# Designing a minibinder for Peptidase M15

The target is bacterial Peptidase M15.

Target sequence: MTIILRLDDYWMGRNQSYPNALTPEIVRNATHLLRKVNGLIAIMHEVNIDIHPTNRSPISSGWRPPEVNAATPNAATRSKHMTGDAVDLYDPDGEIDGWCMDHLDVLSEIGLWMEHPAATKGWSHLQQIPPRSGRRIFYP

Starting binder sequence: MKSSEEILEEIKREFIMAMQILADYILENEDEEDSPKFQSVAKLWDSFDDFTEIWAKLSKADSPYRSDLLETVGERSEEFFSEFIDLFFDR

Folding the sequences together gives this model.
């Protein structure tokens, strides 16, 4: 059974807590992002790499309005989570990060960049905006 | 009694609601992208994409084009919501 991430999964209730921070541009960005991430999830599912669909939300962090981002330890001031361009998937065993490290061609074809697994123990950070380095796998 | 800014904020909130419904349909139905309904939803989504640029212009500051942009937003939103209702609520 393939999990499909929806906008409500991505908002994590923060759209209700901070309704004035949500903009049409953020909805547009998040929609494009989730289309790409759902595509990756489907590909991984075909090779028996599944996100955790049964015992918690598959999203560790989604959209971060300014107040949430400011309260998040070590978050960048201009985090891609603030604009709807990044998502952290729950990855307790590092299976998502590990598979993606071996399939950079899939990330490239979809248009996703990933933070290096050494910096993301317990989650996988995926974004649709290239980092400053331009590298497919990058350090925060 | 409502100001132009209050009216724009109401239209903006309605757009955001409709955009989310269209987006979730697209996200849930990628495997049917050749269907007539998906194509109609995608076409309507593309018109929202154009609106995001109009919203960006309106939010910048007073400009000589603000009155024309406000009128355009009103007319396009009426057309948009008529099509939106036909796709999701009128059958």
């Amino acid at each position: 059974m393939t999990i499909i991430l929806r906008l409500d999964d991505y908002w994590m209730g923060r759209n209700q807590s901070y309704p004035n921070a949500l903009t049409p541009e953020i909805v547009r960005n998040a929609t494009h992002l989730l289309r790409k991430v759902n595509g990756l999830i489907a590909i991984m599912h075909e090779v028996n790499i599944d996100i955790h669909p049964t015992n918690r939300s598959p999203i560790s962090s989604g959209w971060r309005p300014p107040e949430v981002n400011a309260a998040t330890p070590n978050a960048a001031t201009r985090s891609k989570h603030m604009t709807g361009d990044a998502v952290d998937l729950y990855d307790p065993d590092g299976e998502i990060d590990g598979w993606c490290m071996d399939h950079l061609d899939v990330l490239s074809e979809i248009g996703l960049w990933m933070e290096h697994p050494a910096a993301t123990k317990g989650w996988s950070h995926l974004q649709q905006i290239p980092p400053r380095s331009g590298r497919r796998i990058f350090y925060p | 009694m409502k100001s132009s800014e209050e009216i724009l904020e109401e239209i903006k909130r309605e757009f955001i609601m409709a955009m989310q419904i269209l987006a979730d349909y697209i996200l849930e139905n990628e495997d049917e992208e050749d269907s007539p309904k998906f194509q109609s939803v995608a076409k309507l989504w593309d018109s929202f994409d154009d609106f995001t640029e109009i919203w960006a212009k309106l939010s910048k500051a007073d400009s000589p084009y603000r009155s024309d942009l406000l009128e355009t937003v009103g007319e396009r939103s009426e057309e948009f919501f008529s099509e939106f209702i036909d796709l999701f609520f009128d059958r």

Every structure and binding verdict here is a computed prediction, not a measurement.

## Candidate 1

M19L with I26V in the binder: keep or toss, binding-wise? Toss; predicted binding worsens.

On the binder's first helix, M19 lies against target P24, V27 and R28, whereas leucine reaches only P24. Binder position 26 still meets target R35 as valine. Losing methionine's reach is a plausible cause, though the mutations are not tested separately.

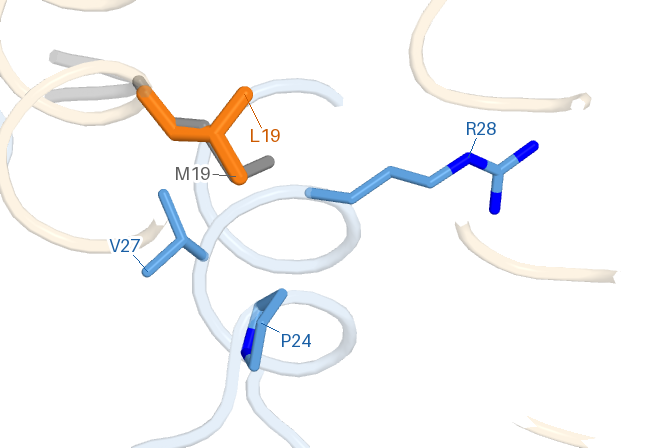
M19L beside target P24, V27 and R28, with the old side chain gray, the new one orange and target residues blue. In every panel, a dashed line is a polar contact in that particular model; a bond that most other predictions lack is treated as absent in the text.

## Candidate 2

Does the Q20W variant hold on to the target more tightly? Seemingly not; its modelled grip loosens.

Binder Q20 touches target L7 and V27 and hydrogen-bonds to W11. Tryptophan rests against target L7, D8 and W11 without that bond, and binder D24 loses its bond to the target backbone. The added bulk apparently cannot replace these polar links.

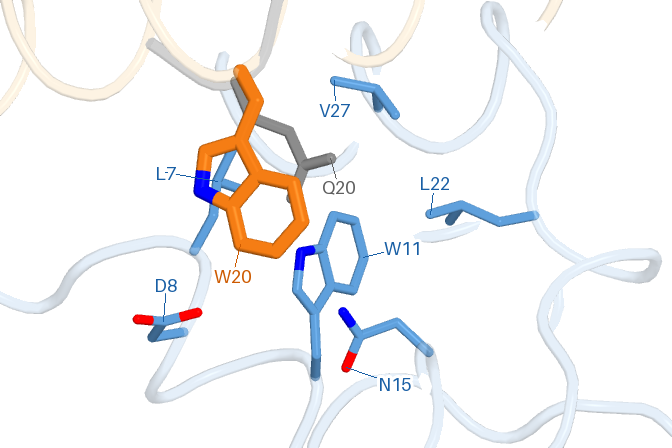
Q20W among target L7, D8, W11 and V27.

## Candidate 3

Does binding get worse or better with A23S and I26S? Worse, the prediction says.

Binder S23 keeps alanine's contacts with target L7 and T31 and adds a hydrogen bond to T31. Binder S26 trades packing against target R35 for a hydrogen bond. Such bonds compete with water, so they may not repay the lost nonpolar contact.

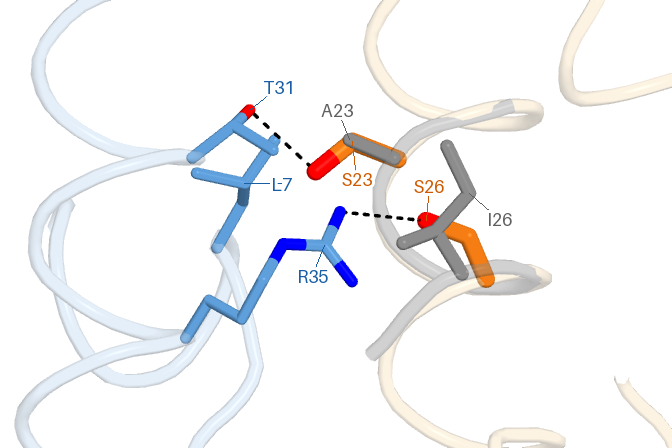
A23S and I26S with target L7, T31 and R35.

## Candidate 4

L27Y with E28N: keep or toss? Toss; predicted binding worsens sharply.

Binder L27 nestles against target L34 and R35, while binder E28 forms a salt bridge with target R6. The variant cannot be placed reliably, so its contacts are unknown. Crowding by tyrosine, loss of the negative charge, or both could be responsible.

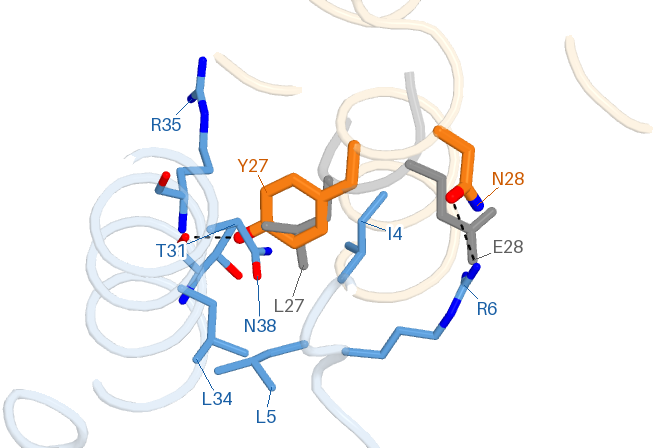
L27Y and E28N near target R6, L34 and R35.

## Candidate 5

Does the A42E variant hold on more tightly? Seemingly not; its predicted grip stays similar.

On the binder's second helix, A42 has no lasting target contact. Glutamate gains a salt bridge with target R35, which may add little because binder E30 already pairs with that arginine. The mutation is not carried forward.

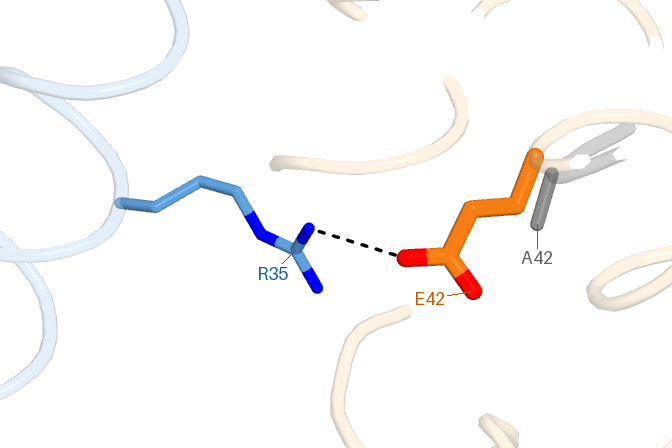
A42E beside target R35.

## Candidate 6

Can you tell whether binding gets worse or better with M19Y and L27E? Far worse, by prediction.

Binder M19 covers target P24, V27 and R28, and binder L27 covers L34 and R35. No dependable arrangement emerges for their replacements. A bulky ring at the first site or a charge beside target L34 could each disrupt the fit.

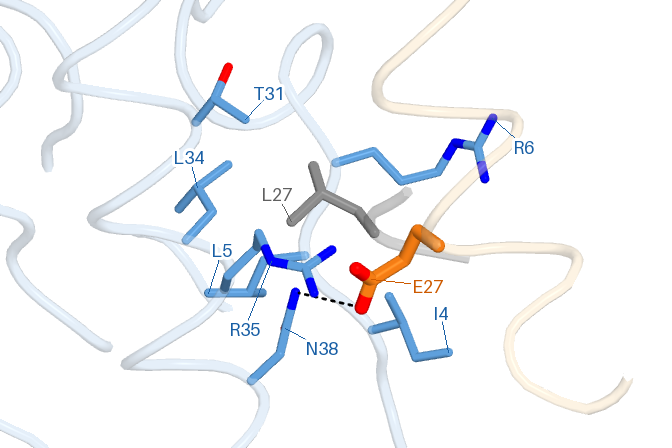
L27E near target L34 and R35.

## Candidate 7

D24N: keep or toss, binding-wise? Either; predicted binding is essentially unaffected.

Both aspartate and asparagine hydrogen-bond to the backbone of target L7, suggesting that the charge is dispensable here. The starting sequence remains the best design so far.

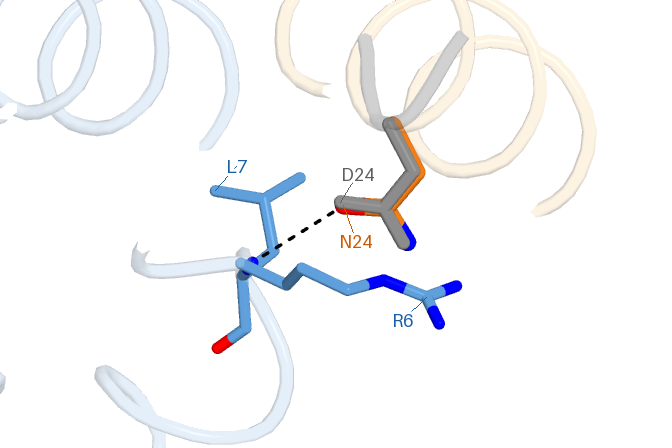
D24N with target R6 and L7.

## Candidate 8

Does the variant with I16V and D49E hold on more tightly? Seemingly yes; predicted binding improves.

Binder V16 retains isoleucine's contacts with target L22, T23 and P24 and adds V27. Binder E49, longer than aspartate, lies along target R28 and hydrogen-bonds to H32, while binder E53 takes over the salt bridge to R28. Binder K12 gains a bond to the backbone of target N20, though binder M19 leaves target V27.

Either mutation could supply the gain, and both enter the best design so far.

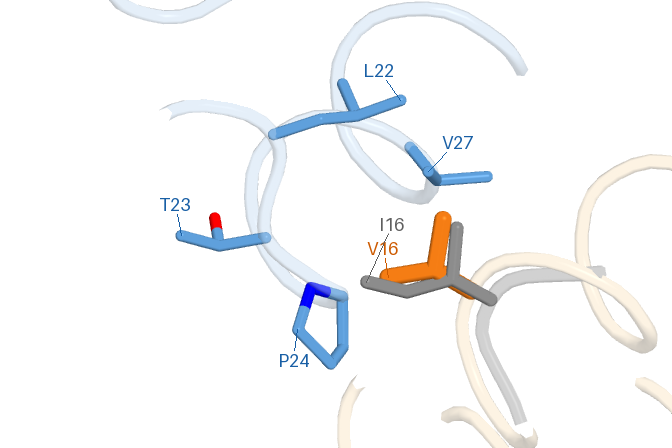
I16V against target L22, T23, P24 and V27.

## Candidate 9

Is binding worse or better with V16W and E30W? Much worse, according to the prediction.

Binder V16 fits against target L22, T23, P24 and V27, and binder E30 pairs with target R35. With the tryptophans, the binder has no trustworthy placement. One ring may overfill a snug site, while the other removes a complementary charge.

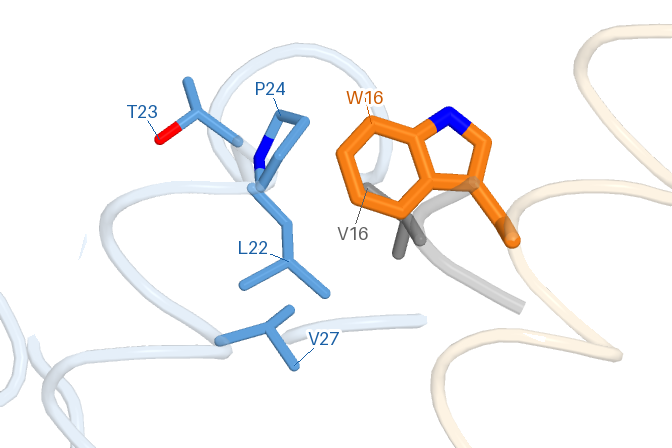
V16W near target L22, T23, P24 and V27.

## Candidate 10

Q20V: keep or toss? Toss; computed binding weakens.

Valine still touches target L7 and V27 but cannot hydrogen-bond to W11. Among other shifts, binder K12 and E53 lose their polar links to the target. Both a large and a small replacement for Q20 sacrifice the W11 bond, which suggests that it matters.

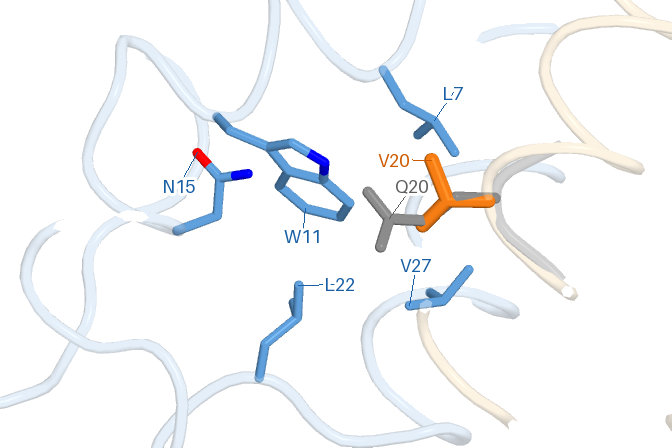
Q20V among target L7, W11 and V27.

## Candidate 11

Does the E49L variant grip the target more tightly? Seemingly not; its predicted hold loosens.

Leucine preserves the packing against target R28 but loses the hydrogen bond to H32, and binder K12 and T52 also lose contacts. This basic patch probably prefers an acidic partner to a purely nonpolar one.

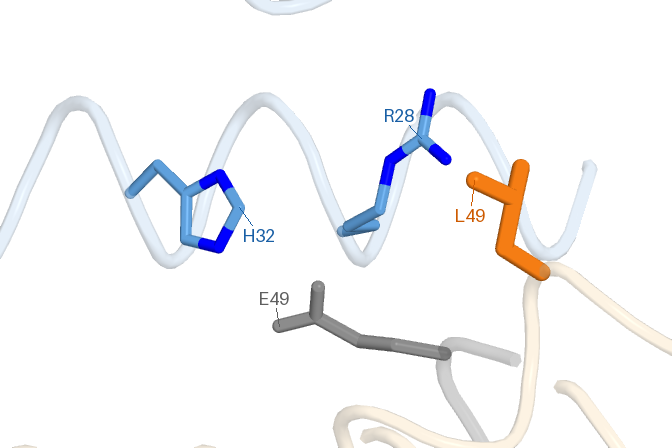
E49L beside target R28 and H32.

## Candidate 12

Can you tell whether R13Y with M19F makes binding worse or better? Worse, as modelled.

Binder R13 only grazes target N20, and tyrosine finds no steady partner. Binder F19 meets target V27 in place of methionine's P24 and R28, while binder F48 picks up P24. Methionine's flexibility may suit this site, although it is never replaced alone.

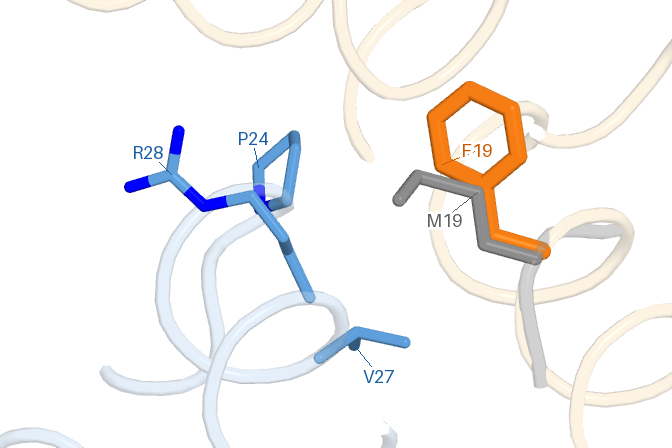
M19F with target P24, V27 and R28.

## Candidate 13

W45F: keep or toss, binding-wise? Keep; predicted binding improves.

The smaller ring retains the contacts with target R28 and T31 and may let the helices settle differently. Binder R13 now bonds to the backbone of target L22, and binder F48 meets target P24 and E25. In exchange, binder K12 and D24 lose their bonds to the target backbone, and Q20 its packing against target W11. W45F joins the best design so far.

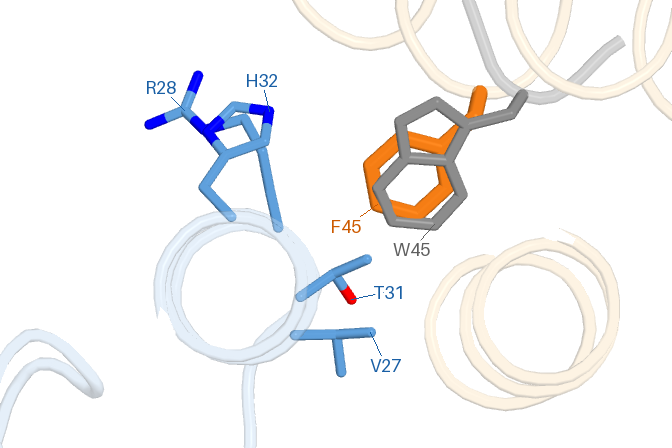
W45F among target V27, R28, T31 and H32.

## Candidate 14

Does the variant with L27I and E49D hold on more tightly? Seemingly not; its computed grip stays similar.

Binder position 27 keeps target L34 and exchanges R35 for T31. Binder E49 by now forms a salt bridge with target R28, and aspartate does likewise. Both mutations preserve side-chain character, which may explain the tie, and neither is adopted.

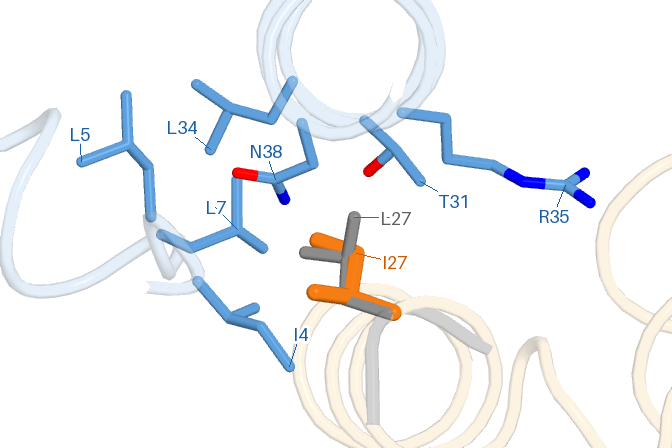
L27I near target T31, L34 and R35.

## Candidate 15

Does binding get worse or better with A23G and D62K? Better, the prediction says.

Glycine only brushes target L7 and T31, where alanine sits against them. However, binder D24 now lies against L7 and regains its backbone bond, and binder Q20 again packs against target W11. Removing a methyl group may let the helix approach more closely.

Binder loop position 62 has no steady contact in either form, but an effect of its charge reversal cannot be excluded. Both mutations are carried forward.

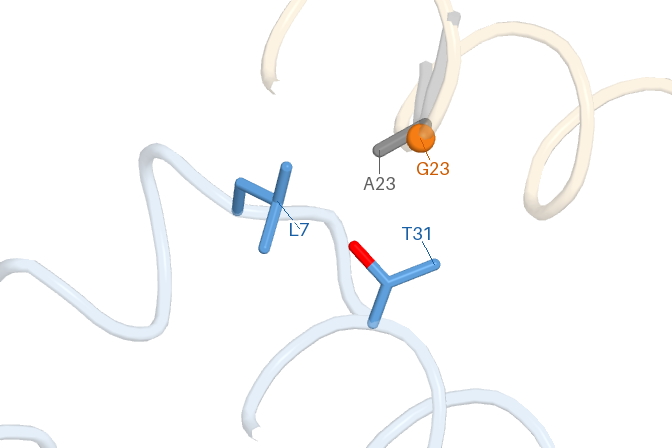
A23G beside target L7 and T31.

## Candidate 16

W55Y with A56K: keep or toss? Either; predicted binding hardly moves.

Binder W55 merely skims target E25, and A56 has no lasting contact. Neither replacement engages the target, although binder K12 gains contact with target P24. These positions appear peripheral, and the best design so far stands.

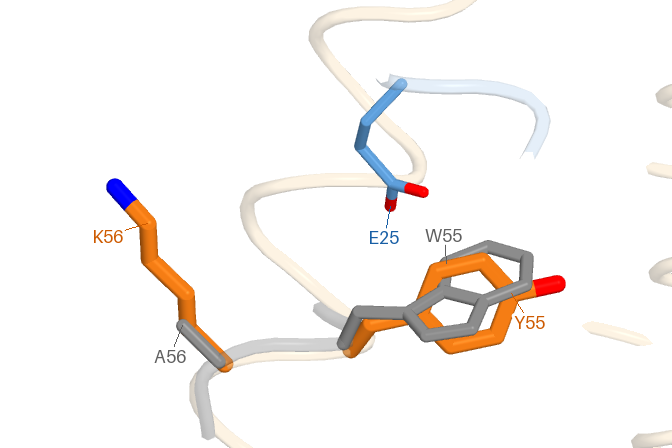
W55Y and A56K with target E25.

## Candidate 17

Does the variant with I11V and F15L hold on more tightly? Seemingly not; its modelled grip is about the same.

Binder position 11 stays off the interface, and leucine meets target P24 as F15 does. Binder K12 and M19 gain contact with P24, and F45 with target V27, for no evident benefit. Neither mutation is retained.

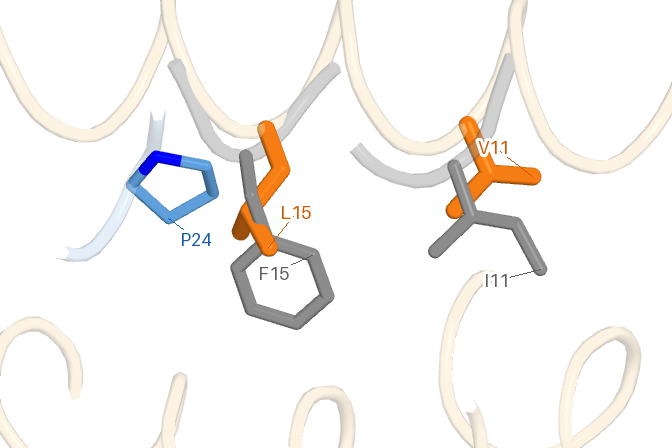
F15L and I11V with target P24.

## Candidate 18

Can you tell whether binding gets worse or better with D46S? Most likely neither, by prediction.

Binder D46 makes only glancing contact with target H32, and serine has no steady partner, so there is probably little to lose. D46 stays.

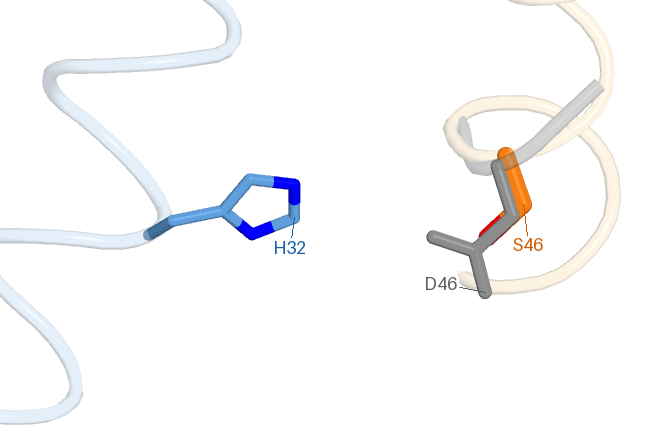
D46S beside target H32.

## The final design

The overall best is candidate 15, which carries I16V, A23G, W45F, D49E and D62K. It is predicted to bind far better than the starting design, with a confidently modelled interface.

Final binder sequence: MKSSEEILEEIKREFVMAMQILGDYILENEDEEDSPKFQSVAKLFDSFEDFTEIWAKLSKAKSPYRSDLLETVGERSEEFFSEFIDLFFDR

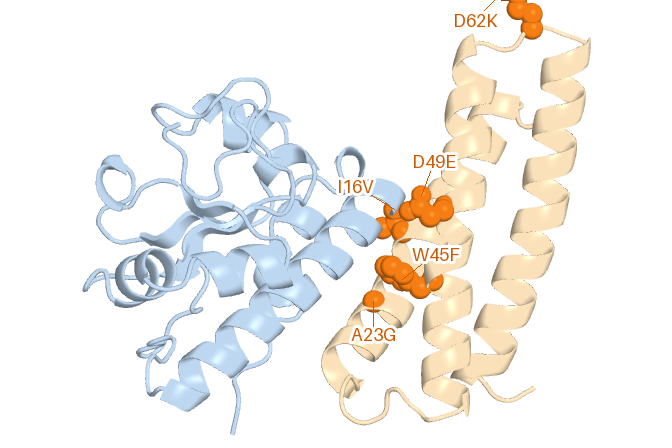
The final complex, with the target pale blue, the binder pale orange and side chains that differ from the start as orange spheres.

## What this target wants from a binder

On the binder's first helix, the predictions favor modestly sized nonpolar side chains: V16 against target L22, T23 and P24, flexible M19 against V27 and R28, I26 against R35, and leucine or isoleucine at 27 against L34. Phenylalanine or leucine serves at 15, and glycine fits at 23. These preferences all come from paired mutations, so they are tentative.

The favored polar links run from binder Q20 to target W11, and from aspartate or asparagine at 24 to the backbone of target L7. Binder E28, E30 and an acid at 49 complement target R6, R35 and R28, respectively. On the second helix, phenylalanine is preferred over tryptophan at 45, against target R28 and T31, while binder F48 covers target P24 and E25.

The predictions argue against nonpolar replacements at binder positions 20 and 49. Less certainly, they discourage aromatic rings at 16, 19 and 27, a charge at 27, shrinking I26, and removing the acids at 28 and 30. An extra salt bridge or hydrogen bond does not by itself ensure better predicted binding.